# Fitting a minibinder to a DUF1896 protein

Our target is a DUF1896 domain-containing protein from Bacteroidales, possibly just one domain of it. The site is mostly helical, with hydrophobic side chains lying among charged ones.

Target sequence: MATKTKTTVIELSYFRLSLLSYLRDTHPDKATDHNFIAVRGDAAAETYSQAIKAGHTHDYAEEASSKVLYEGLYFSTYRTLVTILWEEFSEEIPPSQAEGIAMELLPCLTGTIQKYSLSDDFADTPEYNQFYTELTGEIQILLENGL

Starting binder, 74 residues: SPMSEAQEALIELVGQLEEAAEEIPDDFEREFVERVVDMFNNLASDGDPENLEYAFDMAQFLLEEYQREIEANQ

Modelled complex:
Amino acid sequence: MATKTKTTVIELSYFRLSLLSYLRDTHPDKATDHNFIAVRGDAAAETYSQAIKAGHTHDYAEEASSKVLYEGLYFSTYRTLVTILWEEFSEEIPPSQAEGIAMELLPCLTGTIQKYSLSDDFADTPEYNQFYTELTGEIQILLENGL
Amino acid sequence: SPMSEAQEALIELVGQLEEAAEEIPDDFEREFVERVVDMFNNLASDGDPENLEYAFDMAQFLLEEYQREIEANQ
Repeated sequence: MATKTKTTVIELSYFRLSLLSYLRDTHPDKATDHNFIAVRGDAAAETYSQAIKAGHTHDYAEEASSKVLYEGLYFSTYRTLVTILWEEFSEEIPPSQAEGIAMELLPCLTGTIQKYSLSDDFADTPEYNQFYTELTGEIQILLENGL
Repeated sequence: SPMSEAQEALIELVGQLEEAAEEIPDDFEREFVERVVDMFNNLASDGDPENLEYAFDMAQFLLEEYQREIEANQ
């Protein structure tokens, strides 16, 4: 009976690619940070291997690994900006351009974003409504000034 | 629009990985490879040059490891 003593190449690839795919959609500013992806992906893969070695099911191991993989990444300011552009600025901005414009807005809105503690459950807090409203007002000003 | 050379290269490499995966005896390892192949195919169709380069490097490394394992077994 042989117990695997290290993470397999396929597990490393799976978790790194899973994180890359997620970041492209939710944190595109991090999607090009290949060192971050490798470090976090490898930590998740190690969690998976340790769970299996400890006798847990593959479903349990995958769940534990997902928590490691996505920690601190469940809330996305980028996706919030895309949502604001779709819901509040649909007459000014074609919906197909919202993702590109949100990427351009992120560095412009750092001052406002920094005022909030963006935890993984932030979207479920009352502070989210203030965040959404303040960003909407800031975006209106930026669009009027010719972003 | 036409696929880039990078997209075509990744698709070809992933096809080789798919073929190598058919010989994997372990059900869970084979399942992981199948998921990885799906993710590579999605990245290939997306066409983002920076992601394609990263994906190609990972796919090439993975294929080389499986080719080495196949040679070692027979």

The binder's second and third helices rest against the target's Ile10, Tyr14 and Leu17, with Arg24 toward one end of the site and His58 toward the other. Every structure and binding effect we will see comes from calculation rather than experiment. Each mutant is built on, and compared with, the best design so far, which we call the template.

## 1. V36H

V36H is predicted to be strongly deleterious. The binder's Val36 sits in helix 2, nestled among the target's Ile10, Ser13, Tyr14 and Leu17. With histidine, no reliable binding arrangement emerges. A larger, polar ring probably fits poorly in this snug, largely hydrophobic spot.

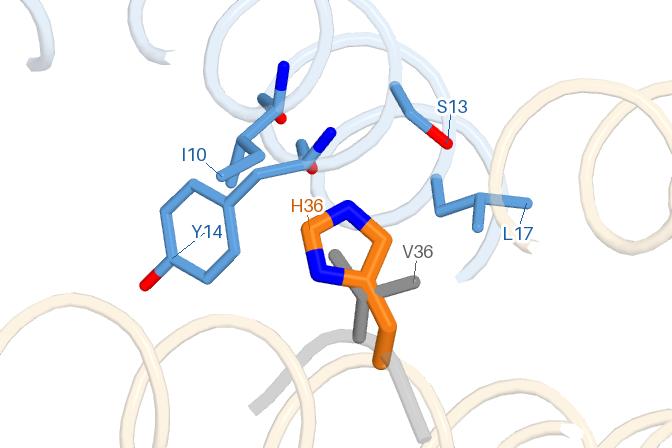
V36H beside the target's Ile10, Ser13, Tyr14 and Leu17, with the old side chain gray, the new one orange and target residues blue. These views use one predicted model apiece and draw its polar contacts as dashes; a bond that most other predictions lack is treated as absent in the text.

## 2. F28V

F28V, also in helix 2, is predicted to be beneficial. Both phenylalanine and valine lie against the target's His58, so the contacts do not explain the gain, though an aromatic ring seems unnecessary here. This mutant becomes the template.

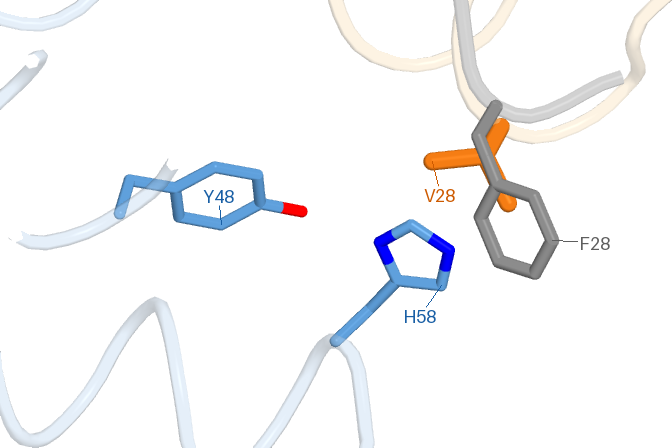
F28V near the target's Tyr48 and His58.

## 3. M39W and E69Y

Together, M39W and E69Y are predicted to be highly deleterious. In the template, Met39 of helix 2 covers the target's Tyr14, Leu17 and Ser18, while Glu69 of helix 3 forms a salt bridge with its Lys6. The mutant cannot be placed on the target with confidence. Tryptophan may crowd the interface, and tyrosine gives up a charge pair, but we cannot separate the effects.

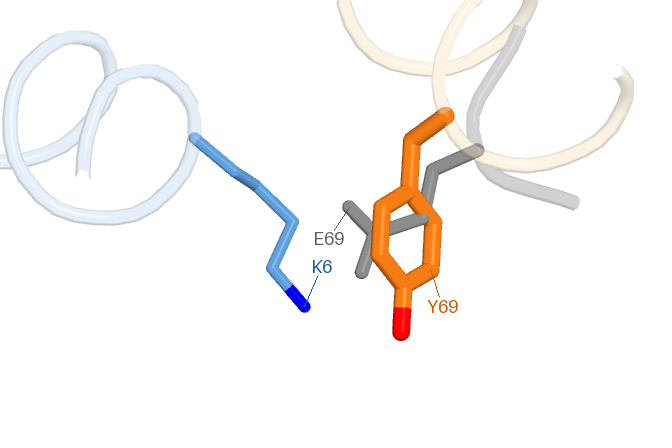
E69Y near the target's Lys6, with the mutant overlaid on the earlier design's pose.

## 4. M39I and N51D

For M39I with N51D, the predicted effect is beneficial. Ile39 retains the target's Tyr14 and Leu17 but leaves Ser18. In helix 3, Asn51 only grazes the target, whereas Asp51 makes a salt bridge with its Arg24.

The binder's Asp46 trades its own bridge to that arginine for a backbone hydrogen bond, and its Arg35 loses a hydrogen bond to Tyr14. Compact packing or a better-placed charge could account for the gain. Both substitutions carry forward.

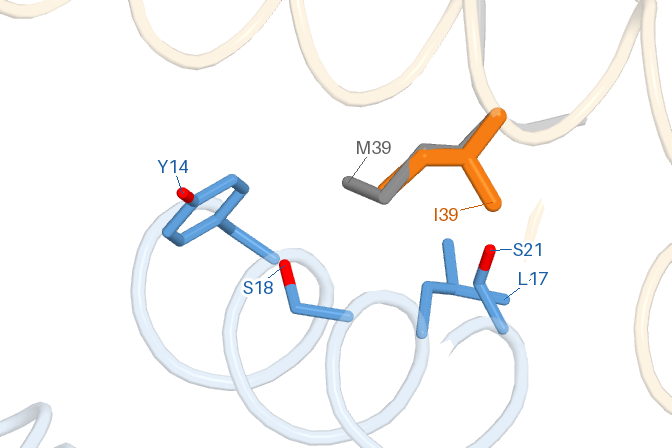
M39I with the target's Tyr14, Leu17, Ser18 and Ser21.

## 5. F40D

F40D is predicted to be deleterious. Phe40, in helix 2, packs against the target's Leu17, which aspartate hardly reaches. Nearby contacts rearrange too, with the binder's Val36 leaving Ile10. The likely cost is replacing hydrophobic cover with a charge that prefers water.

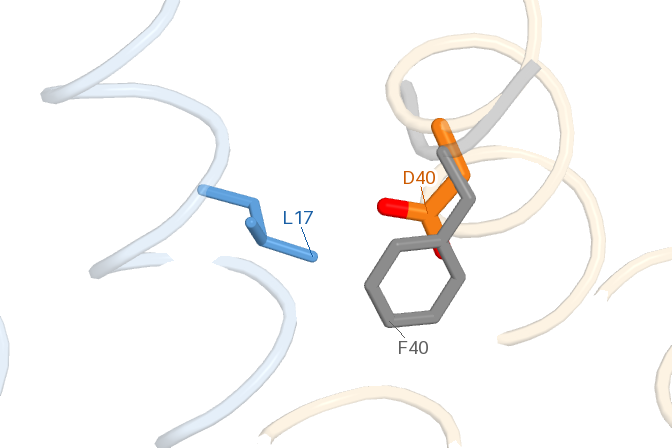
F40D beside the target's Leu17.

## 6. E23K and A55M

Combining E23K with A55M is predicted to be beneficial. Position 23, in helix 1, makes no lasting target contact with either side chain. In helix 3, methionine reaches the target's Leu17, which alanine does not. The binder's Asp48 also gains a salt bridge to Arg24, and its Asp51 settles against Leu20.

Extra hydrophobic packing is an appealing explanation, although the charge reversal may contribute. Both substitutions join the template.

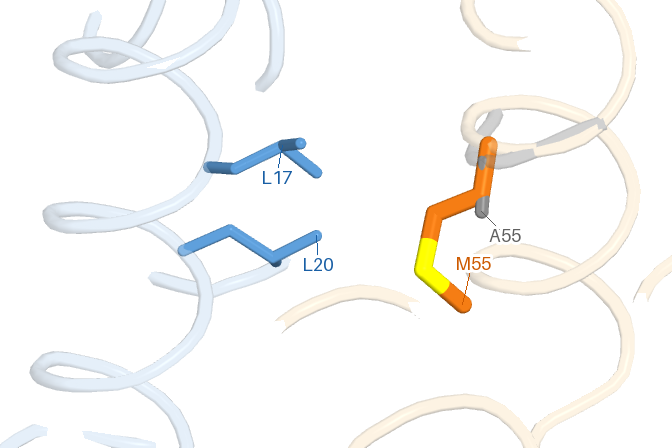
A55M with the target's Leu17 and Leu20.

## 7. E29D

E29D is predicted to be deleterious, conservative as it looks. Glu29, in helix 2, brushes the target's Lys6, Thr7 and Ile10; the shorter aspartate brushes only Thr7. The binder's Leu62 also leaves the target's Ser13. Such faint contacts explain little, though aspartate's poorer fit to helices may matter.

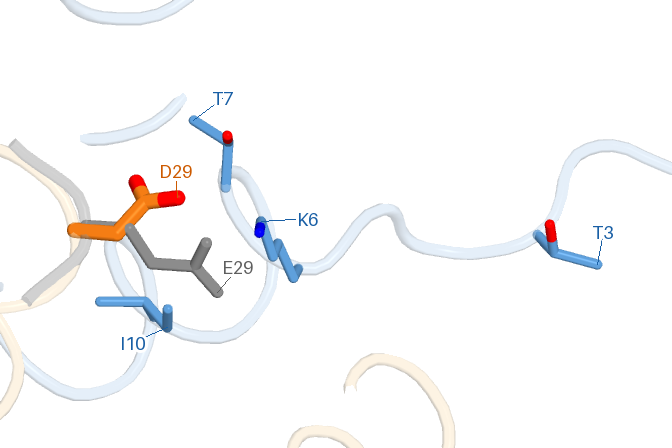
E29D near the target's Thr3, Lys6, Thr7 and Ile10.

## 8. E29Q and M58E

The prediction for E29Q with M58E is deleterious. Gln29 stays at the fringe, skimming the target's Thr8 and Ile10. In helix 3, Met58 packs against the target's Ser13 and Leu17, while Glu58 instead hydrogen-bonds to Ser13 and forms a salt bridge with Arg16.

The binder's Met55 also loses Leu17, and its Asp51 loses Leu20. The new polar bonds may not repay the lost packing, but either substitution could be responsible.

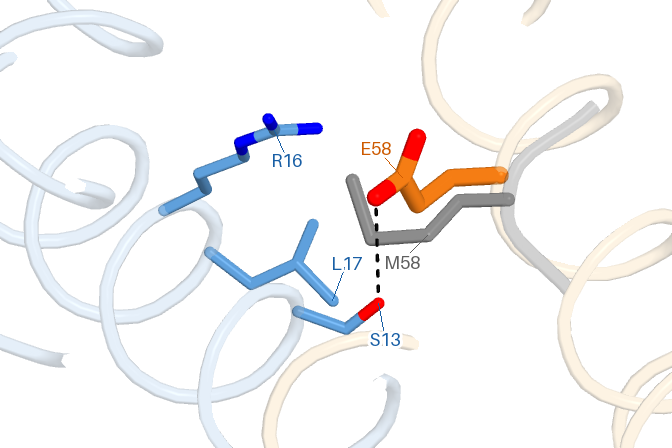
M58E with the target's Ser13, Arg16 and Leu17.

## 9. L62R and E69K

L62R and E69K, both in helix 3, are predicted to be severely deleterious as a pair. Arg62 keeps leucine's contacts with the target's Val9, Ile10 and Ser13, adding a hydrogen bond to the Val9 backbone. Lys69 loses the salt bridge to the target's Lys6 and disengages. Putting a charge against hydrophobic residues and turning an attraction into a potential repulsion are both plausible costs.

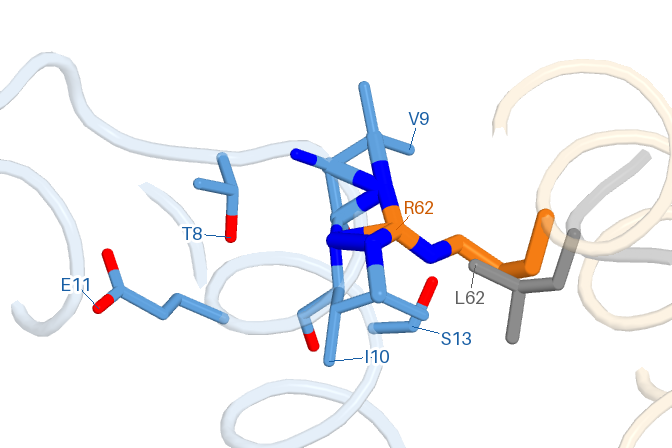
L62R among the target's Thr8, Val9, Ile10, Glu11 and Ser13.

## 10. V33E and D51W

V33E with D51W is predicted to be strongly deleterious. Val33, in helix 2, rests on the target's Ile10; glutamate scarcely meets it, and the binder's Val36 loses that contact too. Trp51 spreads over the target's Leu20, Ala31 and Thr32 but surrenders the salt bridge to Arg24, although the binder's Asp46 gains one. Uncovering Ile10 may be costly, as may the bulky ring.

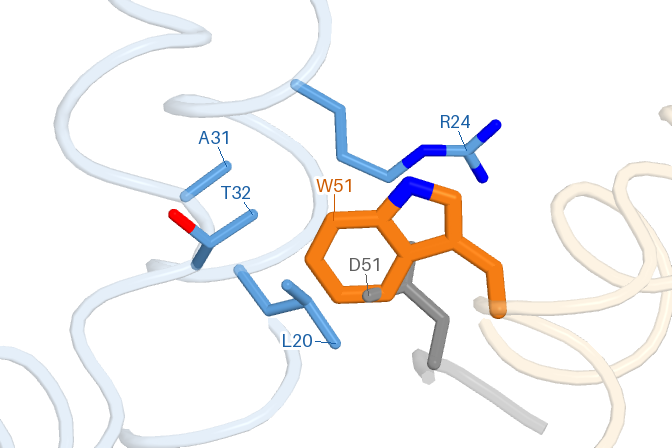
D51W with the target's Leu20, Arg24, Ala31 and Thr32.

## 11. L43N and M58E

Pairing L43N with M58E is predicted to be neutral, so the template stays. In helix 2, Leu43 lies against the target's Leu20 and Ser21, whereas asparagine hydrogen-bonds to Ser21 and Arg24. Glu58 bonds to the target's Ser13 and this time keeps its packing on Leu17.

The binder's Met55 moves from Leu17 to Leu20, and Asp46 replaces Asp48 as a partner for Arg24. Gains and losses seem to balance, and glutamate at 58 appears tolerable in this company.

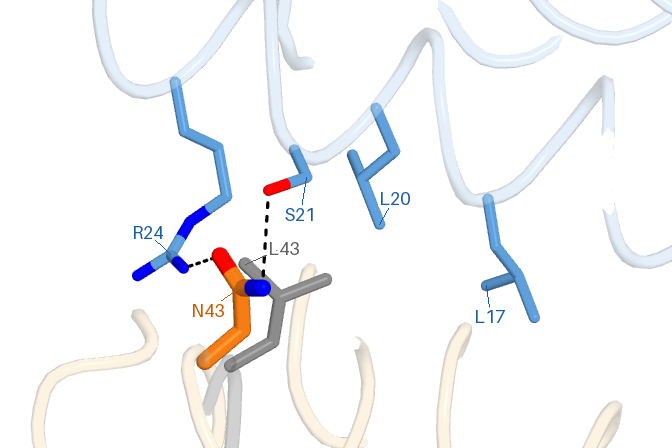
L43N with the target's Leu17, Leu20, Ser21 and Arg24.

## 12. F32A and F61L

F32A with F61L has a large deleterious effect in the prediction. Phe32, in helix 2, nests among the target's Ile10, Glu11, Tyr14 and Tyr48, while alanine only just reaches Ile10. In helix 3, Leu61 loses phenylalanine's contact with the target's Val9. The binder's Arg35 also lets go of Tyr14 and Glu62. Removing both rings probably leaves gaps, though this mutant cannot apportion the damage.

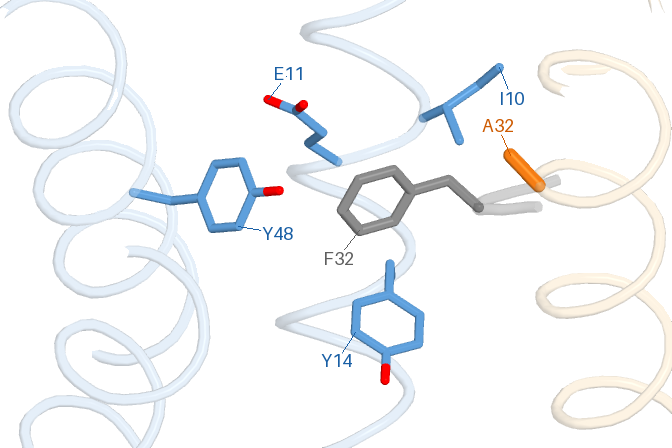
F32A with the target's Ile10, Glu11, Tyr14 and Tyr48.

## 13. E29L and D48W

E29L and D48W together are predicted to be highly deleterious. Leu29 packs on the target's Ile10, which glutamate merely brushes. In the binder's loop, Trp48 lies against the target's Arg24 in place of a salt bridge, and the binder's Phe32 loses Glu11. Added hydrophobic contact apparently fails to compensate, though which substitution costs more is unresolved.

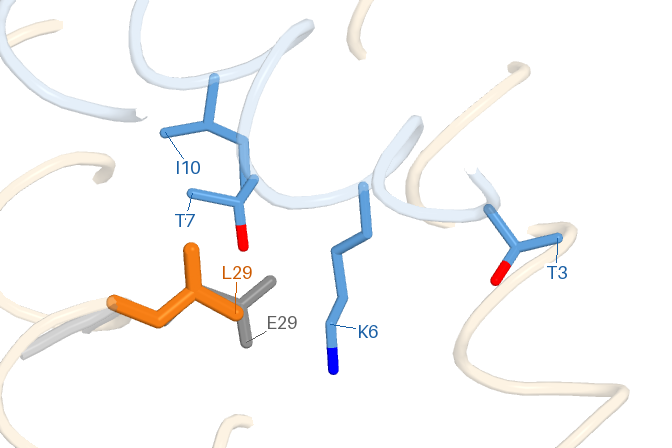
E29L near the target's Thr3, Lys6, Thr7 and Ile10.

## 14. V28L

V28L is predicted to be neutral. Leucine meets the target's His58 just as valine does, suggesting that either aliphatic side chain serves. The template keeps valine.

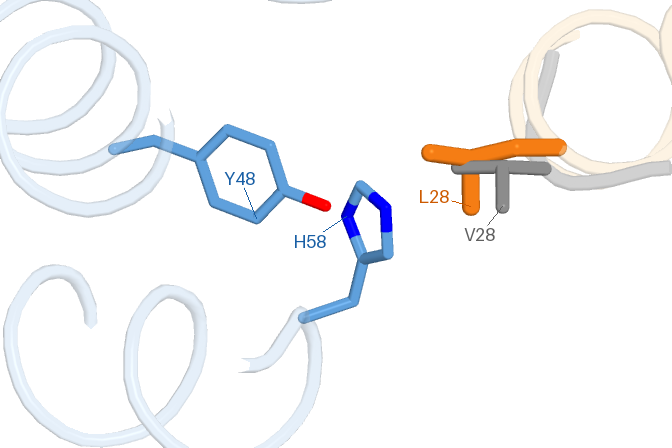
V28L near the target's Tyr48 and His58.

## 15. I39T

For I39T, the predicted effect is deleterious. Threonine still touches the target's Leu17 but loses Tyr14. It is branched like isoleucine, yet smaller and more polar, so it probably covers this hydrophobic patch less well.

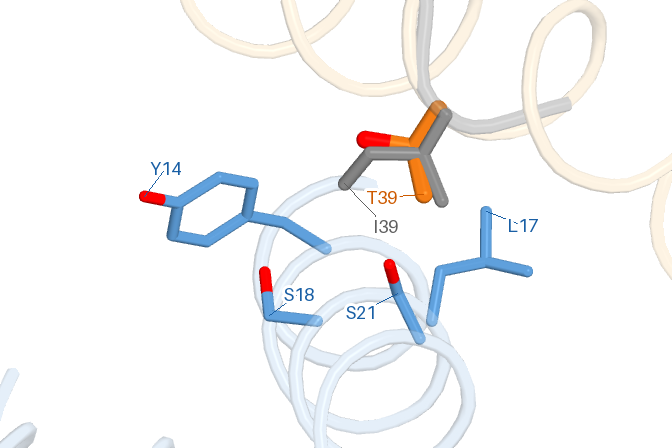
I39T with the target's Tyr14, Leu17, Ser18 and Ser21.

## 16. F32E

F32E is predicted to be strongly deleterious. The ring's packing disappears, and a negative charge lands near the target's Glu11. The binder's Arg35 loses its bridge to Glu62, and its Val36 leaves Leu17. Here the substitution stands alone, supporting the inference that the packing of Phe32 matters, with repulsion probably adding to the cost.

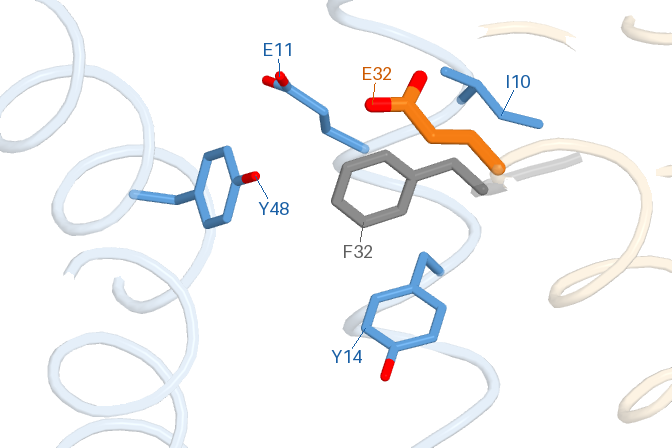
F32E with the target's Ile10, Glu11, Tyr14 and Tyr48.

## What this target wants

The best design comes from mutant 6 and carries E23K, F28V, M39I, N51D and A55M. It is predicted to be far better than the start, with a confidently modelled interface.

Final sequence: SPMSEAQEALIELVGQLEEAAEKIPDDVEREFVERVVDIFNNLASDGDPEDLEYMFDMAQFLLEEYQREIEANQ

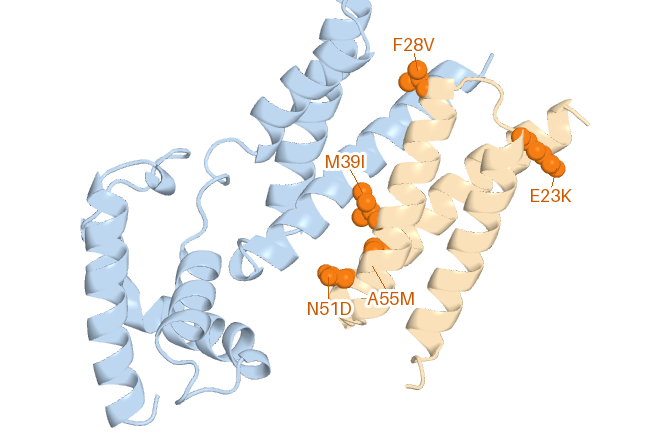
The final complex, with the target pale blue, the binder pale orange and side chains that differ from the start as orange spheres.

The predictions favor hydrophobic cover over the target's Ile10, Tyr14 and Leu17. On the binder, that means a ring at 32, compact valine at 36, isoleucine rather than threonine at 39, and phenylalanine at 40. Val33, Met55, Phe61 and Leu62 extend the cover, though their support comes only from paired substitutions. Valine or leucine suits position 28, and 43 and 58 can turn polar together.

Around this core, the favored design pairs charges: the binder's Asp48 and Asp51 with the target's Arg24, Glu69 with Lys6, and Arg35 with Glu62. It also keeps its own Glu29, for reasons the contacts leave unclear.

The predictions argue against acids at 32 or 40, histidine at 36 and aspartate at 29. More tentatively, they disfavor charges at 33 or 62, tryptophan at 39, and trading the salt-bridging acids for aromatic or positive side chains.